Engineer: The binder covers a largely helical surface of Bacillus YhjD, with hydrophobic patches bordered by charged residues.

The target sequence is MPDIRSGTRDLIEKGLFLPMAAAILNRDLEALDSCPFKLKQPYKQLISCSLKLAQKDLSDVRKELRKRKIKIYEAERDEAFTLYICTINGYEEKHRYFNPRIREQVTALLEYYLSLATI

The starting minibinder, 68 residues long, is SVEEQIKELEKETKELIKIFTEGILKRLEEPEKNGKFNKLSKEASLRYISDIFKKIFEFLAKQIIENA

Structure prediction before any mutation:
């Protein structure tokens, strides 16, 4: 279970990466609806359960970000790096991420929620 | 027999993995739109697909064994 009381960096990263993981789960769930597979229902259940768990955690993270008055937005992106700007009580912080690291973090979240899902 | 049913399940699972993998690899050739991270790297996509199918295979195999 994620510790929502962890440091501010962990909270910000969850706020950045959970929506990306949820978007991938939702897209793949929609793609399964169009598949003609006879046994697709267990796959739909697995992905749907994973998505619901991720959405619940994202809701909690967003509530905590609002409580702490933290806002996050993407300022710049190129092929190698993405720059995010975080405002915390009016103070700005720059968070620059190596793009493959972002993809790794999203992958880890997907693995985590798939492991928690029950079918 | 249980062994025959599990072998058939393995065959079906591998075919599904092949189809999803081919679709993902085709999509990876396209640039990301709007600068958002809407897809994984190739290695991460393969791991994601593998995790899904491994879990479903284990579930269905368990059902076959329990119903034997």
């Amino acid at each position: 279970m994620p510790d929502i009381r962890s440091g501010t960096r962990d909270l910000i990263e969850k706020g950045l990466f959970l929506p990306m993981a949820a978007a991938i789960l939702n897209r793949d769930l929609e793609a399964l609806d169009s598949c003609p597979f006879k046994l697709k229902q267990p796959y739909k259940q697995l992905i749907s359960c994973s998505l619901k768990l991720a959405q619940k955690d994202l809701s909690d993270v967003r509530k905590e970000l609002r409580k702490r008055k933290i806002k996050i937005y993407e300022a710049e992106r190129d092929e190698a790096f993405t720059l995010y700007i975080c405002t915390i009580n009016g103070y700005e912080e720059k968070h620059r991420y190596f793009n493959p690291r972002i993809r790794e973090q999203v992958t880890a979240l997907l693995e985590y929620y798939l492991s928690l899902a029950t079918i | 027999s249980v062994e025959e049913q599990i072998k058939e399940l393995e065959k079906e699972t591998k075919e599904l993995i092949k189809i999803f993998t081919e679709g993902i690899l085709k999509r990876l050739e396209e640039p990301e739109k709007n600068g958002k991270f809407n897809k994984l790297s190739k290695e991460a996509s393969l791991r994601y697909i593998s995790d899904i199918f491994k879990k479903i295979f284990e579930f269905l195999a368990k059902q076959i064994i329990e119903n034997a």

How do they fit together?

Analyst: Every structure and outcome here is computed rather than measured. The binder's first helix lies against target Leu32 and Phe37, its connecting loop reaches target Ile24 and Arg103, and its second helix covers target Tyr43, Leu46 and Leu114. Each variant is compared with the parent sequence, the best design so far.

Engineer: Would p.Gly23Lys make the binder better?

Analyst: Probably, yes. Glycine in the first helix has no stable contact, whereas lysine hydrogen-bonds to target Ser34 and rests against Cys35. Binder Phe20 and Ile24 also gain contacts, suggesting a better-seated helix. The mutation is kept.

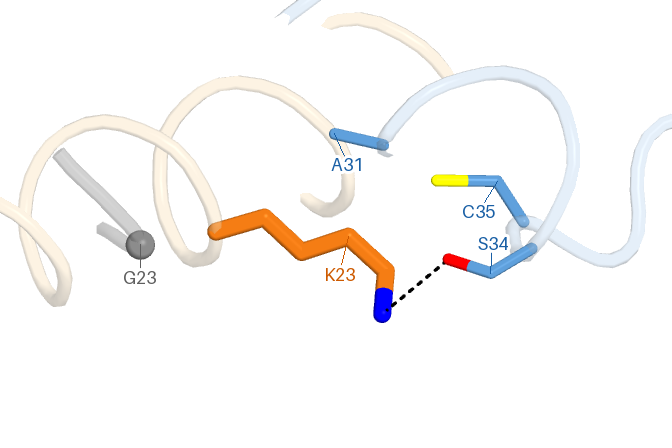
p.Gly23Lys beside target Ala31, Ser34 and Cys35, with the old residue gray, the new one orange and target residues blue. Throughout, dashed lines are the polar contacts of just the one model drawn; the discussion ignores those that don't recur across predictions.

Engineer: Explain what p.Tyr48Leu does to binding.

Analyst: It severely impairs predicted binding and is dropped. This second-helix tyrosine touches target Ile24, Leu25, Leu110 and Leu114 and hydrogen-bonds to Asp28. Leucine lacks its reach and hydroxyl, which may matter in this parent, but the variant cannot be placed reliably.

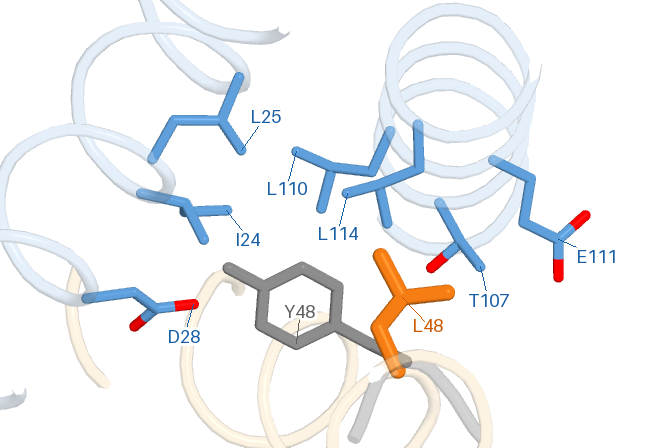
p.Tyr48Leu with target Ile24, Asp28, Leu110 and Leu114.

Engineer: What do p.Ile19Pro, p.Tyr48Gln and p.Phe53Leu together do to affinity?

Analyst: They sharply reduce predicted affinity, so the parent stays. There, binder Ile19 meets target Cys35 and Phe37, and binder Phe53 meets target Tyr43. The variant has no dependable pose. Proline may distort the first helix while the other mutations remove aromatic packing, but their effects cannot be separated.

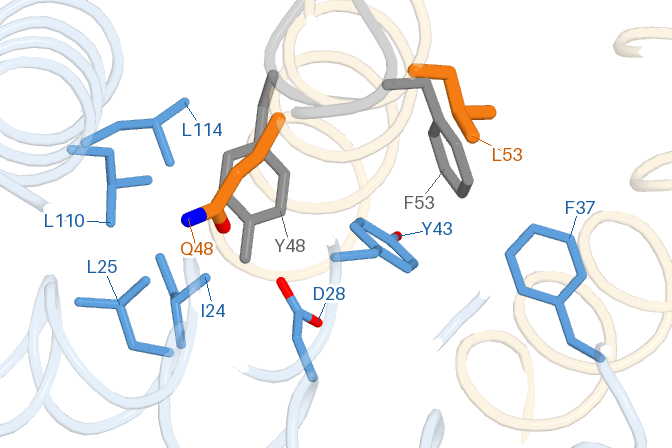
p.Tyr48Gln and p.Phe53Leu with target Asp28, Phe37, Tyr43 and Leu110.

Engineer: True or false: combining p.Thr13Glu, p.Lys23Tyr and p.Leu40Gln strengthens binding.

Analyst: False; modelled binding gets weaker, and none is kept. Binder position 13 only grazes target Tyr43 either way. The new tyrosine trades target Ser34 and Cys35 for Ala31 and a hydrogen bond to Asp28. In the loop, glutamine loses target Thr107 and puts a polar group against Ile24 and Leu110, one possible cost among several.

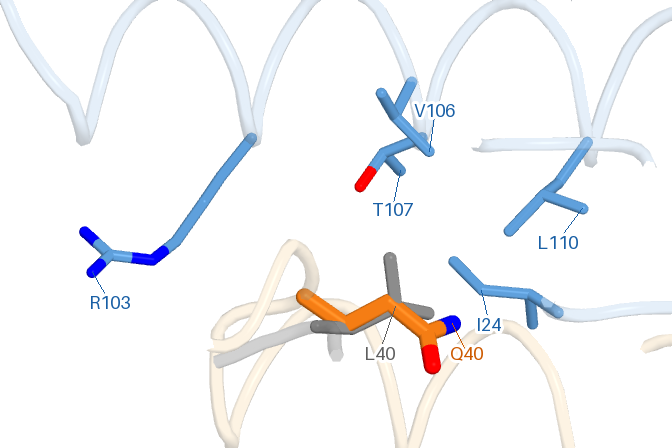
p.Leu40Gln with target Ile24, Thr107 and Leu110.

Engineer: Would p.Gly35Thr improve the binder?

Analyst: Probably not; it looks worse, so glycine stays. Both residues only brush target Arg77, but binder Phe37 loses its packing against that arginine. A branched side chain may restrict the loop's shape.

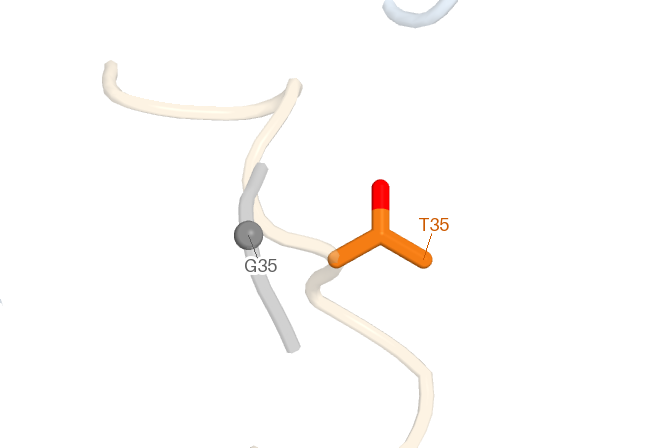
p.Gly35Thr, with the old binder laid onto the new pose.

Engineer: Explain how p.Ile56Val affects binding.

Analyst: It enhances predicted binding and joins the parent sequence. The smaller side chain on the second helix still meets target Pro42, Tyr43, Leu46 and Ile119, while binder Phe20 loses target Ala31. These contacts do not explain the gain.

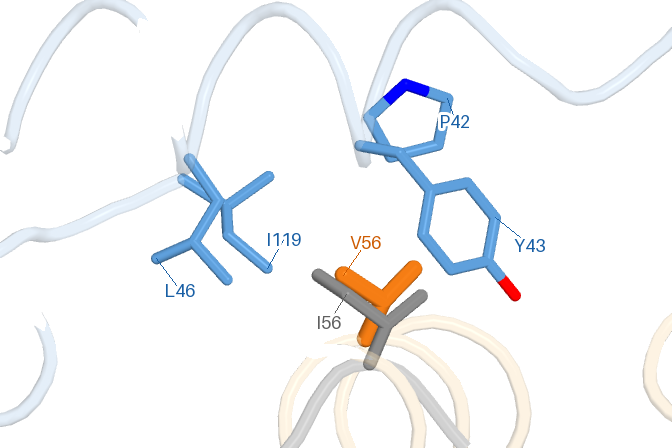
p.Ile56Val with target Pro42, Tyr43, Leu46 and Ile119.

Engineer: What happens to affinity with p.Glu32Lys, p.Arg47Lys and p.Lys55Ser?

Analyst: It is predicted to fall steeply, and the set is discarded. In the parent, binder Glu32 and Arg47 form salt bridges with target Arg103 and Glu111, respectively. Binder Lys55 hydrogen-bonds to the target backbone at Leu114, Ser115 and Ala117. The charge reversal or serine's short reach could hurt, though no reliable pose emerges to show how.

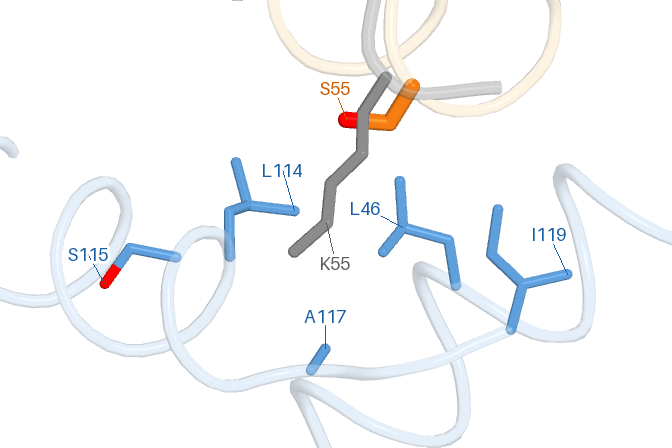
p.Lys55Ser laid onto the earlier design's pose, with target Leu46, Leu114, Ser115 and Ala117.

Engineer: True or false: p.Ile19Val, p.Glu30Asp and p.Glu32Gln together strengthen binding.

Analyst: False; computed binding weakens, and the parent stands. Valine still touches target Phe37, but binder positions 30 and 32 lose their salt bridges to target Arg27 and Arg103. Shortening one acid and neutralizing the other plausibly contributes, although neither is isolated.

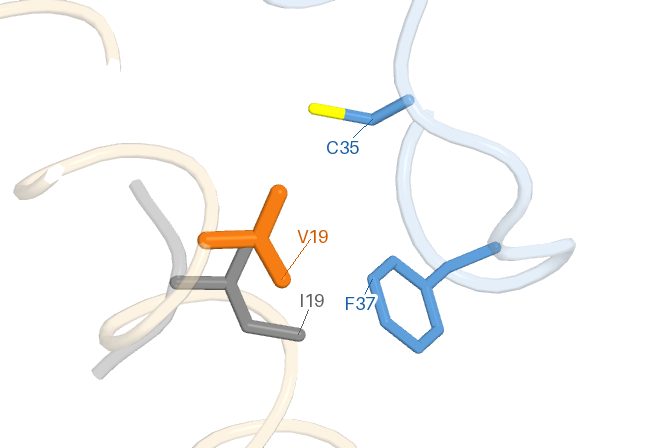
p.Ile19Val with target Cys35 and Phe37.

Engineer: Would p.Leu16Asn make a better binder?

Analyst: Probably, yes, and it carries forward. This first-helix position keeps target Phe37 but gives up Tyr43. Binder Phe53 now reaches target Phe37, while binder Val56 loses target Leu46 and Ile119. The patch seems to repack, without an obvious reason for the gain.

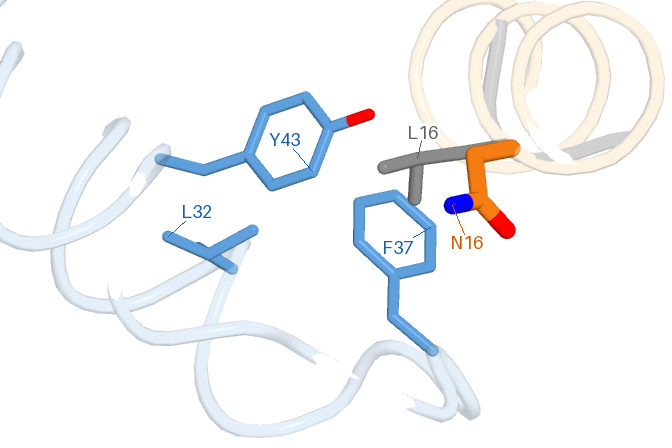
p.Leu16Asn with target Leu32, Phe37 and Tyr43.

Engineer: Explain the effect of p.Pro31Asp.

Analyst: It enhances modelled binding and is retained. Neither residue touches the target consistently, so direct contacts offer no explanation. Removing proline may relax the first helix, and binder Arg27 no longer sits near the like-charged target Arg27.

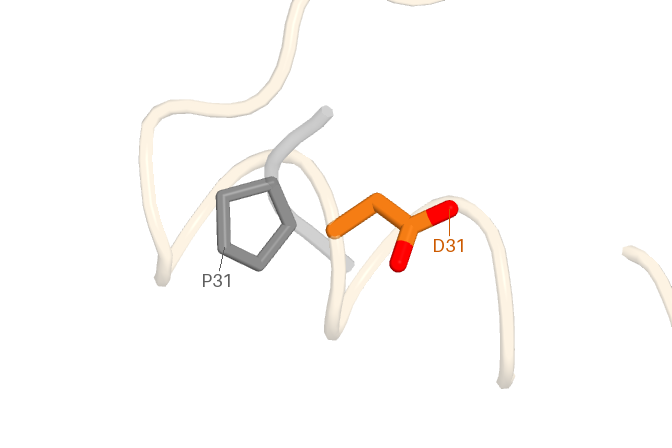
Close-up of p.Pro31Asp on the binder.

Engineer: What does p.Ala44Gly do to affinity?

Analyst: It greatly reduces expected affinity, so this variant is set aside. Alanine rests against target Thr107; with glycine, the binder has no trustworthy placement. In this parent, losing the methyl group may cost packing and loosen the second helix.

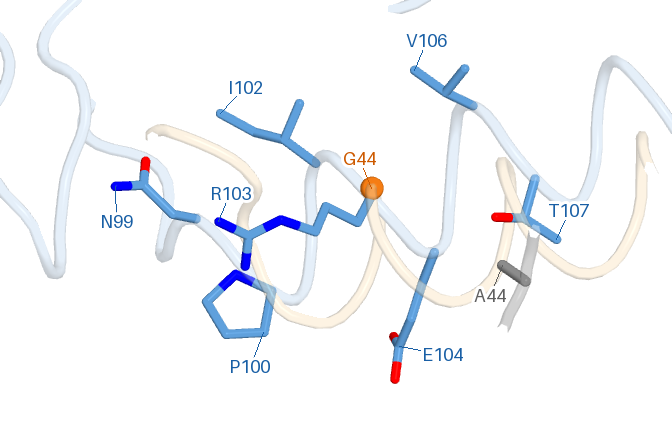
p.Ala44Gly laid onto the earlier design's pose, with target Arg103, Val106 and Thr107.

Engineer: True or false: p.Lys39Tyr, p.Ala44Gly and p.Tyr48Val jointly strengthen binding.

Analyst: True, predicted binding improves, and all three enter the parent sequence. In the loop, lysine touches target Met20, while tyrosine also covers Ile24. Glycine only skims target Thr107, and valine keeps just target Leu110 from the old tyrosine's contacts. Binder Arg27 gains a salt bridge to target Asp28, and binder Asp31 gains one to target Arg27, although the two arginines are close again.

These new contacts may compensate for glycine and the loss of binder Tyr48, which fare badly in earlier variants. No single mutation can take the credit.

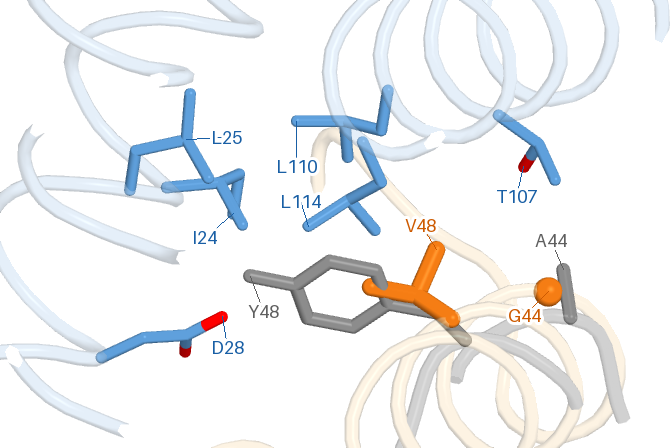
p.Tyr48Val and p.Ala44Gly with target Ile24, Asp28, Thr107 and Leu110.

Engineer: Would p.Asp51His make the binder better?

Analyst: Probably not; it looks unchanged, and aspartate stays. Histidine removes a negative charge near target Glu111 and lies against Glu111 and Leu114. Binder Phe37 loses target Ile102, however, which may offset any benefit.

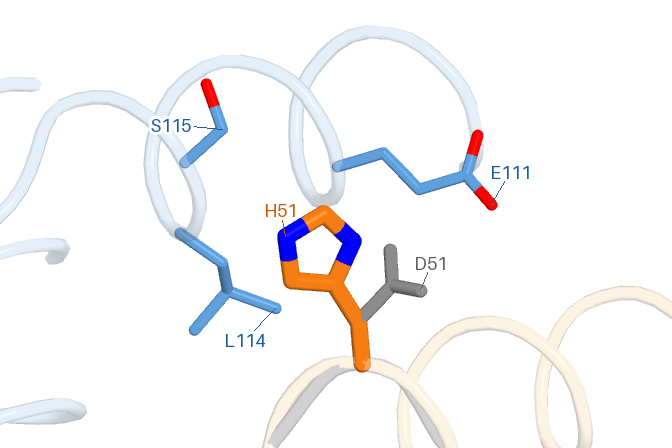
p.Asp51His with target Glu111, Leu114 and Ser115.

Engineer: Explain what p.Asn16Met does to binding.

Analyst: It leaves predicted binding about the same and is not adopted. Methionine keeps target Phe37 and restores contact with Tyr43. As with leucine, reaching that ring from here seems to bring no advantage.

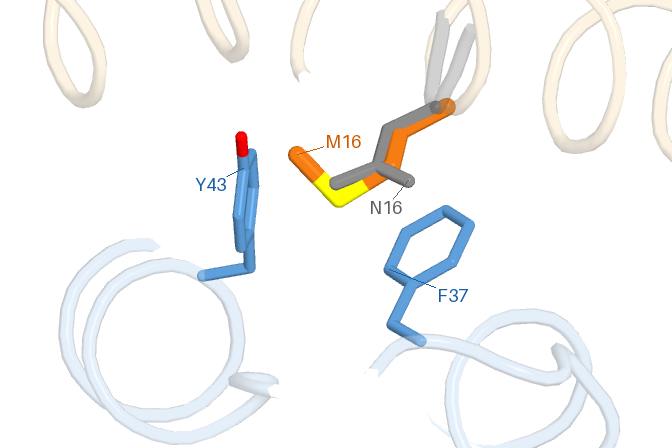
p.Asn16Met with target Phe37 and Tyr43.

Engineer: How does p.Arg47His affect affinity?

Analyst: It leaves computed affinity essentially alone, so arginine remains. The salt bridge from the second helix to target Glu111 gives way to a glancing contact, suggesting that the pairing contributes little.

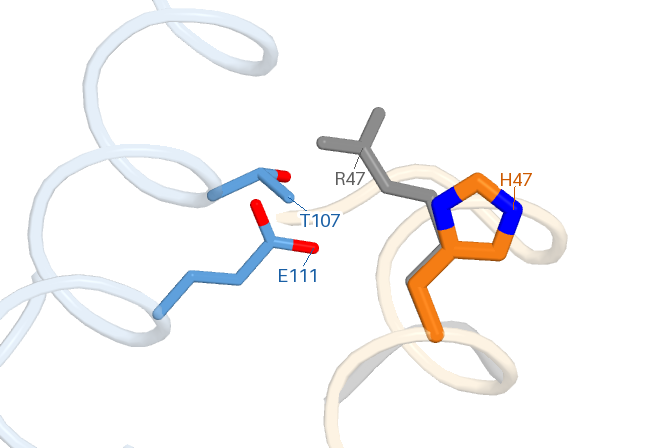
p.Arg47His with target Thr107 and Glu111.

Engineer: True or false: p.Tyr39Leu strengthens binding.

Analyst: False; modelled binding is essentially unchanged, and tyrosine stays. Leucine also covers target Met20 and Ile24, so hydrophobic bulk appears sufficient at this loop position without a ring or hydroxyl.

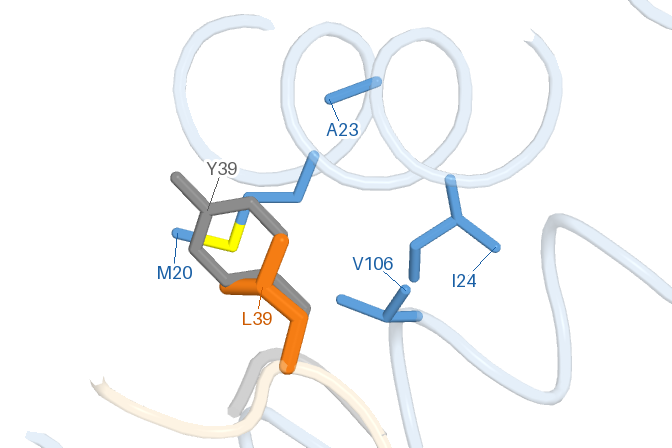
p.Tyr39Leu with target Met20, Ala23, Ile24 and Val106.

Engineer: Would p.Arg47Glu improve the binder?

Analyst: Probably not; it looks unchanged, and the parent is kept. Glutamate replaces the salt bridge with a like charge beside target Glu111. Tolerance of that reversal suggests that charge matters little here, perhaps because water screens it.

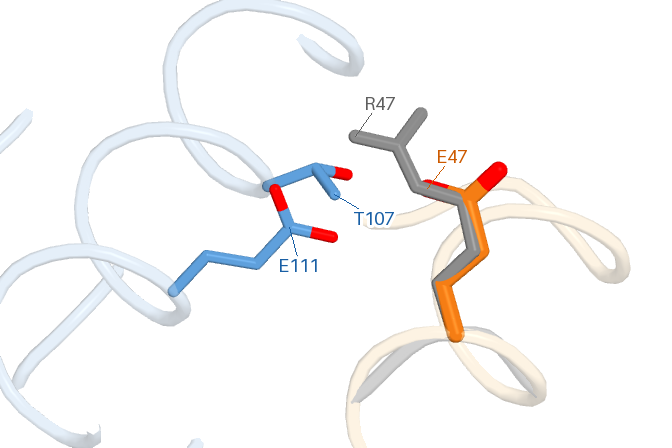
p.Arg47Glu with target Thr107 and Glu111.

Engineer: Which design is best overall?

Analyst: The one carrying p.Leu16Asn, p.Gly23Lys, p.Pro31Asp, p.Lys39Tyr, p.Ala44Gly, p.Tyr48Val and p.Ile56Val. It is predicted to bind far better than the start, with a confidently modelled interface.

Its sequence is SVEEQIKELEKETKENIKIFTEKILKRLEEDEKNGKFNYLSKEGSLRVISDIFKKVFEFLAKQIIENA

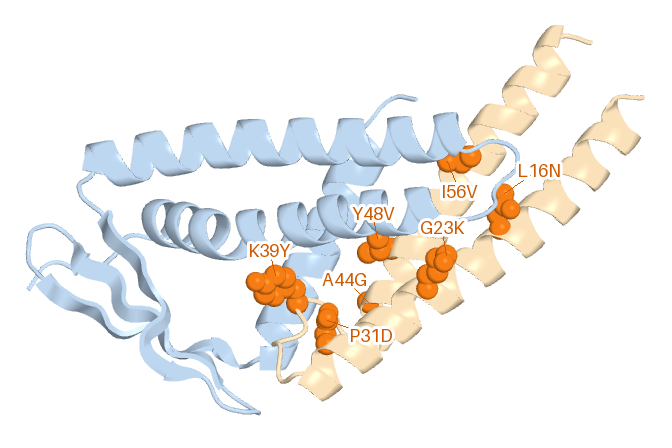
The final complex, with the target pale blue, the binder pale orange and side chains that differ from the start as orange spheres.

Engineer: What does this target want from a binder?

Analyst: The predictions favor broad hydrophobic coverage, though several of the positions providing it are never varied alone. On the first helix, binder Ile19 and Phe20 cover target Phe37 and Leu32. In the loop, binder Phe37 lies against target Ile102 and Arg103, while Leu40 and a tyrosine or leucine at binder position 39 cover target Ile24. On the second helix, binder Ile52, Phe53, Val56, Phe59 and Leu60 cover the patch around target Pro42, Tyr43 and Leu46.

Among polar residues, the favored binder has Asn16, Lys23 reaching target Ser34, Lys55 reaching the target backbone, and Arg27 and Asp31 pairing with target Asp28 and Arg27. Binder positions 47 and 51 look tolerant of changes in charge.

The predictions disfavor threonine at binder position 35, and combinations that put proline at 19, make 40 polar, remove the glutamates at 30 and 32, or shorten 55. They also caution against trimming binder Ala44 or Tyr48 alone: smaller residues there are favored only together and alongside Tyr39, in a design with new salt bridges.